# Nanobody substitutions against the thioesterase PaaI

The site on the acyl-coenzyme A thioesterase PaaI from Mucispirillum poses a problem of mixed chemistry. Its strands expose leucine, isoleucine and tyrosine among lysines and acidic residues, so a binder has to cover nonpolar surface while accommodating charges of both signs. All structures and binding effects here are computed, and none is measured.

Target sequence: MTEELKHIKEYHSTHNAFAKAMNIKILDIDKGYAKTIMELKSQHKNSMGITHGGAIFAIVDTTLGAAATAYGTFAVTAAANISYIKAGTKGPLTAEARELSKTRKLGTYEVKVYDGDQSLIAIAQATMYRKDKPYPPVEEEK

Starting nanobody: DVQLVESGGGLVQPGGSLRLSCAASESISSSRSYAWYRQGPGEQRELVAVISSDGDRYYADSVKGRFTISRDNAKNMVYLLMSNLRPEDTAVYYCNRDTPGPWGQGTQVTVSS

Computed backbone of the complex, before any changes:
């Protein structure tokens, strides 16, 4: 992992308050690629005692952000679609984002989510829009 | 293709220690995580420990404080140091990268008095 990628990973870890609250951690980051892990706790469960669909999407979105910002710019999710394949009952969850296609401003991604039994529980497709602003942000005092 | 071969399993008494090794047939990617999984008798395969490309570590709650994952990219090796072993740790242990599977033969760890 390059120093630039380590800096990007660290910035996500310290500045993504939503991912921190959901206990999502970045394992791997590279240009158009990321892998994350989320320990399942009671806050991730819905009223049926299985993993909340919103929690599954939270790890999907965090993984997309890591993969897209690895190019060194801000990136936002322009569109996403998710299919929930199985109930997630056993943690941890892992997610892996892979860029399928890249243009100057857009990246098309696939994300796969696995549960603690190593079953595929969700798959998503997304479009990430890369901005021109550097990521991590540059300090204005310079 | 990168092949990962597990070794170092065996029979050990409760409280004992073992070090498992995972040898790669090619250079270990410096941008990828590696993990140990285990499957006990009649159980589903479960994640045990992960080491990220920059050395961050994750452990399943059942092994925290007892197991240590490590990697040596120069030697194309990933290790699992298991201490204070319990009968519940009896399983076939597998090493893998990226996503779960495909699985090798693994290495058997048996904890019995």
């Amino acid at each position: 992992m390059t120093e630039e990628l380590k800096h990007i990973k660290e910035y996500h870890s310290t500045h993504n308050a939503f991912a921190k609250a959901m206990n999502i951690k970045i394992l791997d980051i590279d240009k158009g690629y990321a892998k994350t892990i989320m320990e399942l706790k009671s806050q991730h469960k819905n009223s049926m005692g299985i993993t909340h669909g919103g929690a599954i999407f939270a790890i999907v979105d965090t993984t997309l952000g890591a993969a897209a910002t690895a190019y060194g710019t801000f990136a936002v999710t322009a569109a996403a679609n998710i299919s929930y394949i199985k109930a997630g009952t056993k943690g941890p969850l892992t997610a892996e984002a892979r860029e399928l296609s890249k243009t100057r401003k857009l990246g098309t991604y696939e994300v796969k989510v696995y549960d603690g039994d190593q079953s595929l529980i969700a798959i998503a497709q997304a479009t990430m829009y890369r901005k021109d602003k550097p990521y991590p942000p540059v300090e204005e005092e310079k | 293709d990168v092949q990962l071969v597990e070794s170092g399993g065996g029979l050990v008494q409760p409280g004992g220690s073992l070090r498992l090794s995972c040898a790669a047939s090619e250079s270990i990617s410096s941008s990828r995580s590696y993990a140990w999984y285990r499957q006990g008798p009649g159980e589903q395969r479960e994640l045990v420990a992960v080491i990220s490309s920059d050395g961050d570590r994750y452990y399943a709650d059942s092994v925290k404080g007892r197991f240590t994952i490590s990697r040596d990219n120069a030697k194309n090796m990933v290790y699992l140091l298991m201490s204070n072993l319990r009968p519940e740790d009896t399983a076939v242990y597998y090493c893998n990268r990226d996503t779960p599977g495909p699985w090798g033969q693994g290495t058997q760890v048996t904890v019995s008095s």

Residues are numbered sequentially along each chain, without an antibody numbering scheme. Each variant is built on the current lead, the best design so far, and compared with it.

## D98L

With D98L in place, the binder is predicted to bind better. In CDR3, Asp98 sits near target Glu96, a like charge, whereas Leu98 rests against target Lys35 and Thr94. The gain probably comes from trading repulsion for nonpolar contact, and new hydrogen bonds from elsewhere in the binder to target Gln118 may help. This variant becomes the current lead.

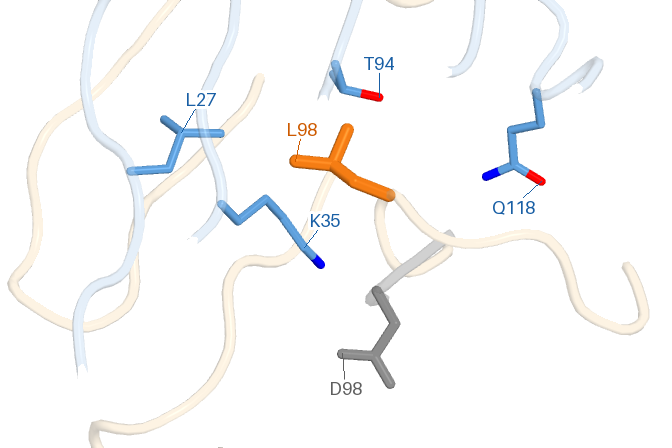
D98L near target Leu27, Lys35, Thr94 and Gln118, with the old binder overlaid on the new pose (old side chain gray, new one orange, target residues blue). Dashes in these pictures mark polar contacts in a single prediction; the text goes by what most predictions agree on, which may be fewer bonds.

## Y58G and T99L

Consider Y58G with T99L: predicted affinity rises. In CDR2, Gly58 gives up the tyrosine's contacts with target Ile37, Glu39 and Pro92. In CDR3, Leu99 replaces a backbone hydrogen bond to target Gln118 with packing against target Lys35 and Glu96, whose side chains have nonpolar stems. That packing may outweigh the lost ring, but the two effects cannot be separated. Both substitutions carry forward.

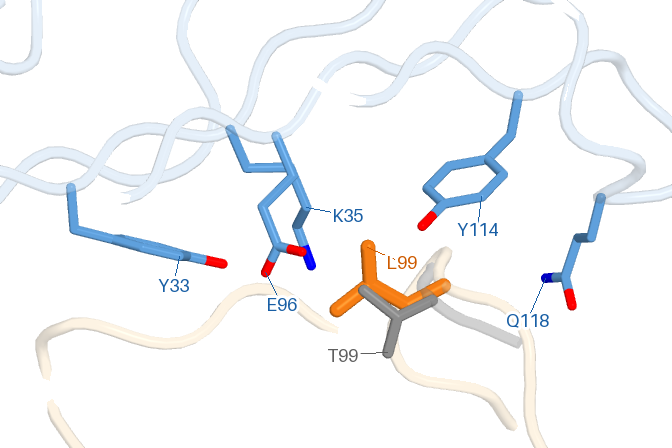
T99L among target Tyr33, Lys35, Glu96, Tyr114 and Gln118.

## R32E, V50M and L98Y

Together, R32E, V50M and L98Y are expected to be very detrimental to binding. No reliable bound structure emerges. In the current lead, Arg32 grazes target Asp28 and Tyr33, Val50 covers target Leu27, and Leu98 meets target Lys35 and Thr94. An acid near target Asp28 or extra bulk at either packing position could be responsible.

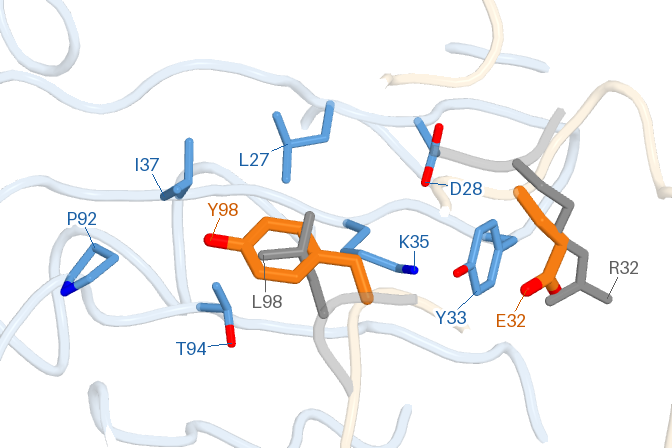
L98Y and R32E with target Leu27, Asp28, Tyr33, Lys35 and Thr94.

## D54Q and N96L

With D54Q and N96L, modelled binding is far weaker, and the binder's placement becomes uncertain. Asp54 in CDR2 had formed a salt bridge with target Lys9, and Asn96 in CDR3 a hydrogen bond with target Gln118. Glutamine lacks the charge for the first and leucine the polar group for the second, so either loss may matter.

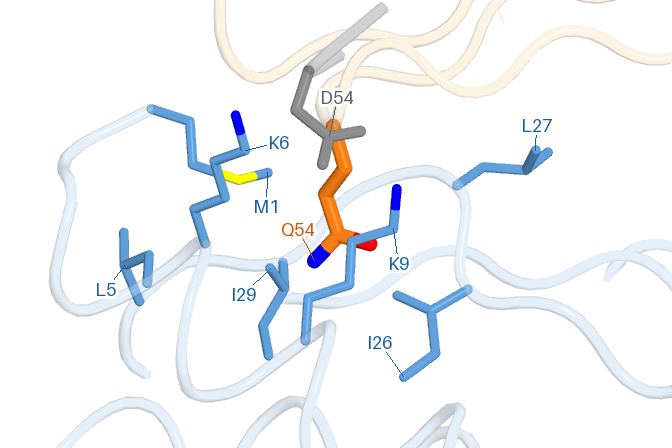
D54Q, overlaid on the earlier pose, near target Met1, Lys6, Lys9 and Leu27.

## S33M, D54Y and L99E

Take S33M, D54Y and L99E: computed affinity falls sharply. Met33 in CDR1 keeps a backbone bond to target Asp28 but exchanges the serine's hydrogen bonds to target Asp28 and Lys35 for packing. Tyr54 still touches target Lys9, without the salt bridge. Glu99 pairs with target Lys35 but also approaches target Glu96. The new contacts apparently fail to repay those lost.

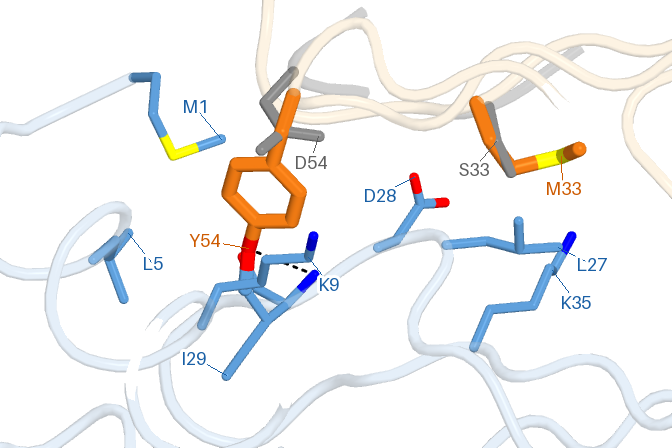
D54Y and S33M with target Met1, Lys9, Leu27, Asp28 and Lys35.

## S30T, S33E and D56N

The combination of S30T, S33E and D56N is predicted to harm binding severely. With no dependable pose, only the old contacts offer clues. Glu33 would put an acid where serine bonds to target Asp28, and Asn56 removes a CDR2 charge paired with target Lys9. Thr30 is a milder change, at a contact with target Met1.

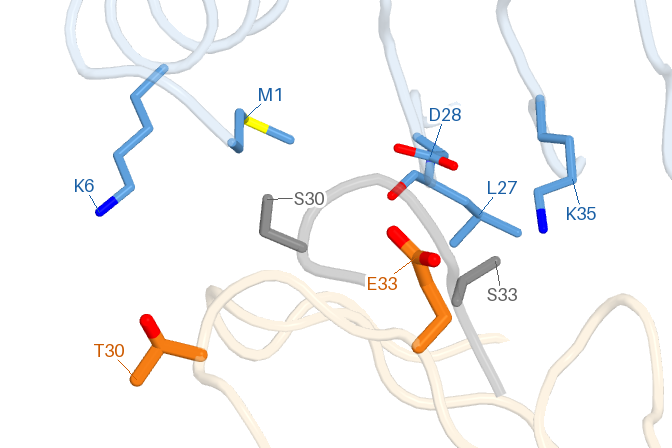
S33E and S30T with target Met1, Lys6, Leu27, Asp28 and Lys35.

## S33R, L98F and P100V

Carrying S33R, L98F and P100V, the binder is expected to bind much worse, and it cannot be placed with confidence. Arginine might complement target Asp28, but it is far longer than Ser33 and could repel target Lys35. The other changes may disturb CDR3 packing, where Leu98 meets target Lys35 and Thr94, and Pro100 meets target Tyr114 and Gln118.

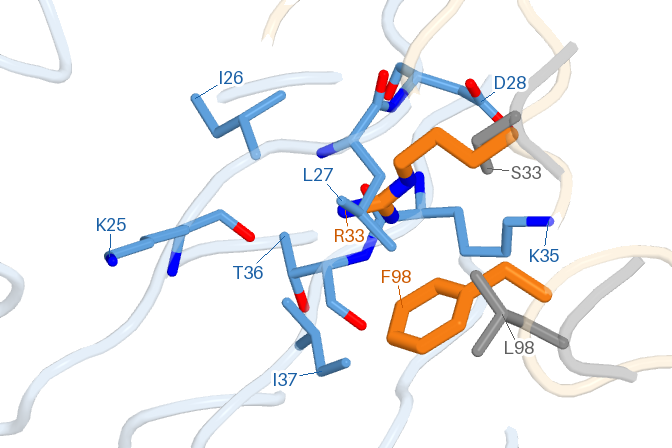
S33R and L98F, overlaid on the earlier pose, near target Leu27, Asp28, Lys35 and Ile37.

## S52V, R97F and P100G

For S52V, R97F and P100G, predicted affinity is greatly lowered, with no trustworthy complex. Valine cannot reproduce the hydrogen bond from Ser52 in CDR2 to target Lys9, and glycine removes the packing and rigidity of Pro100. Binder Arg97 bonds to target Lys35 through its backbone, so that contact says little about phenylalanine there.

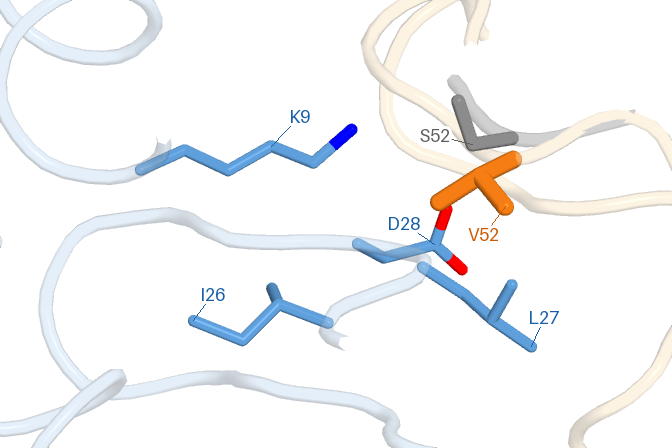
S52V, overlaid on the earlier pose, beside target Lys9, Ile26, Leu27 and Asp28.

## S53T and L98F

S53T with L98F is computed to be strongly detrimental. Ser53 in CDR2 hydrogen-bonds to target Asp28 and the backbone of target Leu27, while Thr53 holds no lasting contact. Phe98 keeps the leucine's partners and also reaches target Leu27, and the binder shifts. Added bulk at either position may displace CDR2.

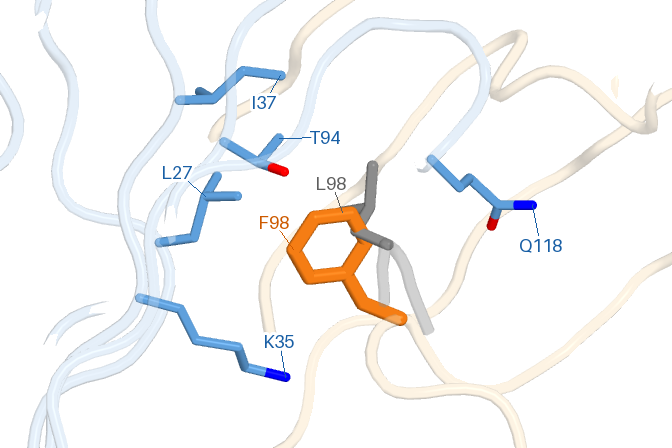
L98F among target Leu27, Lys35, Ile37, Thr94 and Gln118.

## S52T and P100S

With S52T and P100S in place, predicted binding is far worse and the pose is unresolved. Threonine retains a hydroxyl, but its branch may fit poorly where Ser52 meets target Lys9 and Leu27. Losing the Pro100 ring from target Tyr114 and Gln118 is another possible cause.

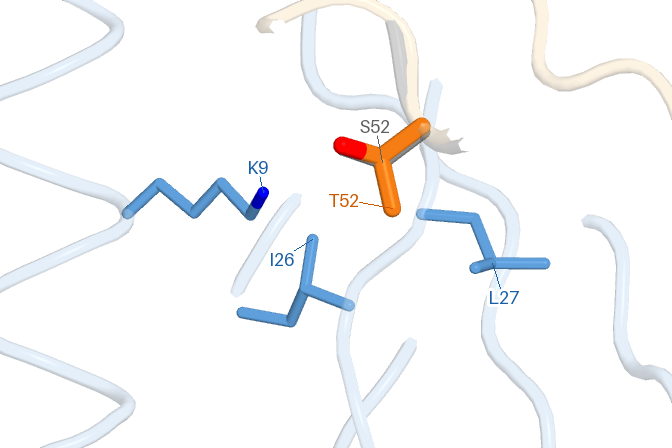
S52T, overlaid on the earlier pose, beside target Lys9, Ile26 and Leu27.

## S30K, S31G and L98F

Consider S30K, S31G and L98F: modelled affinity drops. In CDR1, Lys30 loses the serine's hold on target Met1, and position 31 remains peripheral. Phe98 meets target Lys35 and Thr94 as leucine does, but the binder shifts again. The recurring phenylalanine is a suspect, although the contacts do not settle the cause.

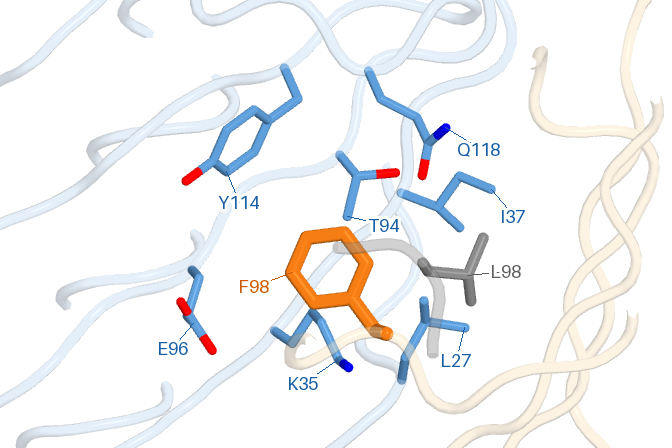
L98F with target Leu27, Lys35, Thr94, Glu96 and Tyr114.

## S53Y and L99D

S53Y and L99D together are expected to weaken binding greatly. Tyr53 only brushes target Asp28, losing the serine's hydrogen bonds, perhaps because the ring cannot fit as closely. Asp99 abandons the packing against target Lys35 and Glu96 and just reaches target Gln118. A short acid seems a poor replacement for leucine near a glutamate.

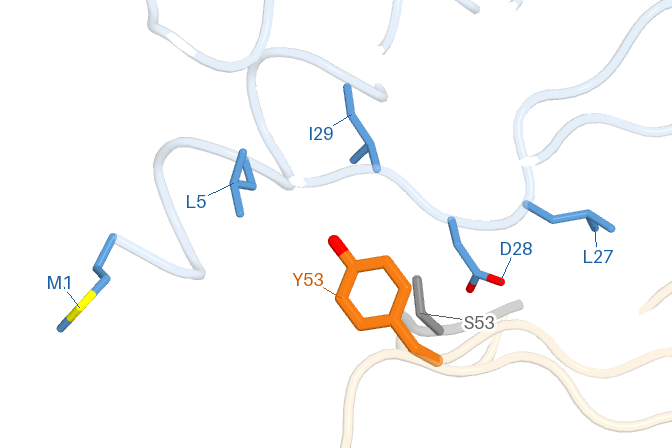
S53Y near target Met1, Leu5, Leu27, Asp28 and Ile29.

## S53N, N96S and R97Y

With S53N, N96S and R97Y, the binder is predicted to bind much less well. Ser96 and Tyr97 preserve the hydrogen bonds to target Gln118 and Lys35, respectively. Asn53 makes only glancing contacts where serine bonded to target Leu27 and Asp28. This points tentatively to position 53, though binder Ser30 and Leu99 also lose contacts.

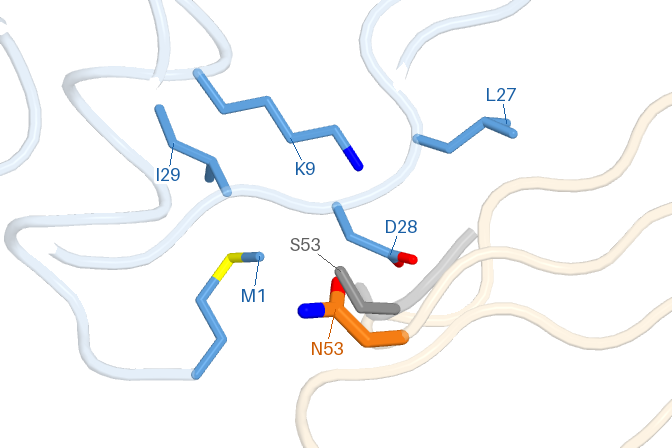
S53N near target Met1, Lys9, Leu27, Asp28 and Ile29.

## S29F, R57I and P100E

Take S29F, R57I and P100E: computed affinity is raised. Glu100 trades packing on target Tyr114 and Gln118 for a salt bridge with target Lys35, despite nearby target Glu96. Ile57 gains a backbone hydrogen bond to target Lys25 that arginine lacked, while position 29 still makes no stable contact.

The binder shifts, pairing framework Glu46 with target Lys90 and releasing the bonds from Ser30 to target Met1 and from Ser33 to target Lys35. The new interactions plausibly help, but no single substitution can be credited. All three enter the current lead.

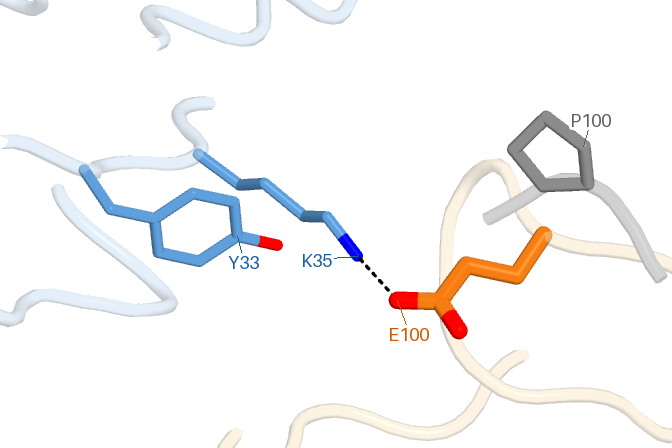
P100E beside target Tyr33 and Lys35, with the old binder overlaid on the new pose.

## S30R and I57T

S30R with I57T is predicted to be roughly neutral. Arg30, like serine, only skims target Met1. Thr57 keeps the bond to target Lys25, which uses the binder's backbone and so need not require isoleucine. The current lead is unchanged.

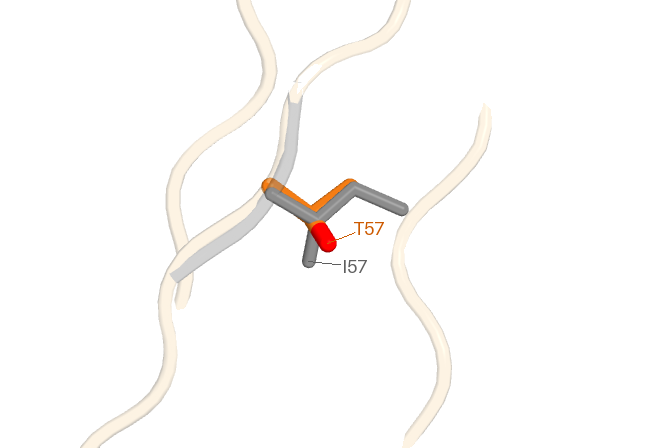
I57T, with no target residue near enough to draw.

## I57Q and L99S

With I57Q and L99S in place, modelled binding is far poorer. Gln57 loses the backbone bond to target Lys25. Leu99, which now lies against target Thr94 and Tyr114, gives way to a serine with a backbone bond to target Gln118. The binder moves, and its Glu46 parts from target Lys90. Lost nonpolar packing may contribute to this rearrangement.

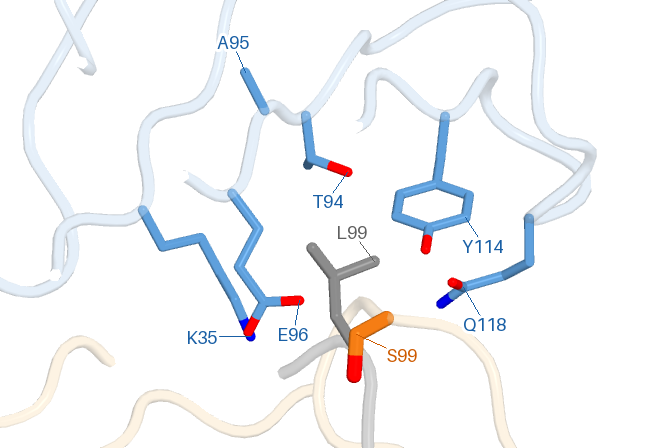
L99S among target Lys35, Thr94, Glu96, Tyr114 and Gln118.

## G58Y and L99N

Consider G58Y with L99N: predicted affinity is lowered. Tyr58 recovers its contacts with target Ile37, Glu39 and Pro92. Asn99 touches target Tyr114 and bonds to target Gln118, but no longer covers target Thr94. This fits a preference for leucine at 99, although a cost from the restored tyrosine cannot be excluded.

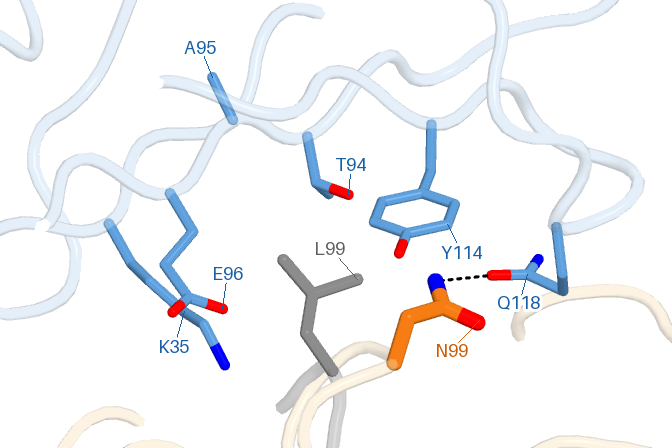
L99N among target Lys35, Thr94, Glu96, Tyr114 and Gln118.

## The design with S29F, R57I, Y58G, D98L, T99L and P100E

The best design carries these six substitutions. It is predicted to bind far better than the starting nanobody, and its interface is modelled with confidence.

Final sequence: DVQLVESGGGLVQPGGSLRLSCAASESIFSSRSYAWYRQGPGEQRELVAVISSDGDIGYADSVKGRFTISRDNAKNMVYLLMSNLRPEDTAVYYCNRLLEGPWGQGTQVTVSS

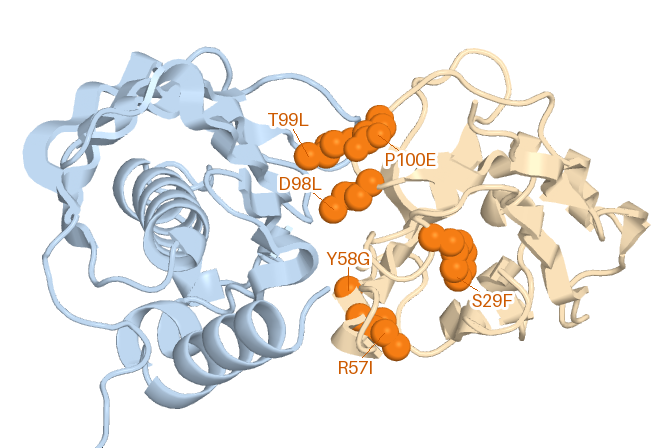
The whole final complex, with the target pale blue, the binder pale orange and side chains that differ from the start as orange spheres.

## What this target wants from a binder

In CDR3, the predictions favor leucine at 98 and 99, against target Lys35, Thr94 and Tyr114. Only D98L is tested alone, so the other preferences are inferred from combinations. Variants with aromatic residues at 98, or with polar or acidic replacements for Leu99, all fare worse. Glutamate is accommodated at 100, where it reaches target Lys35.

In CDR1 and CDR2, the predictions favor small serines at 33, 52 and 53, around target Lys9, Leu27 and Asp28. Every variant that enlarges one loses ground, although Ser53 is not among the final pose's main contacts. Val50 covers target Leu27, and Asp54 and Asp56 pair with target Lys9, so neutralizing these acids appears best avoided. Position 57 contributes through its backbone and accepts isoleucine or threonine.

The framework completes the modelled interface: Tyr37, Gln44 and Leu47 lie against target loops, while Glu46 and Lys64 pair with target Lys90 and Glu39. These positions are never varied. Overall, the predictions favor aliphatic packing on the strands, small hydrogen-bonding side chains near target Asp28, and acids placed within reach of the target's lysines.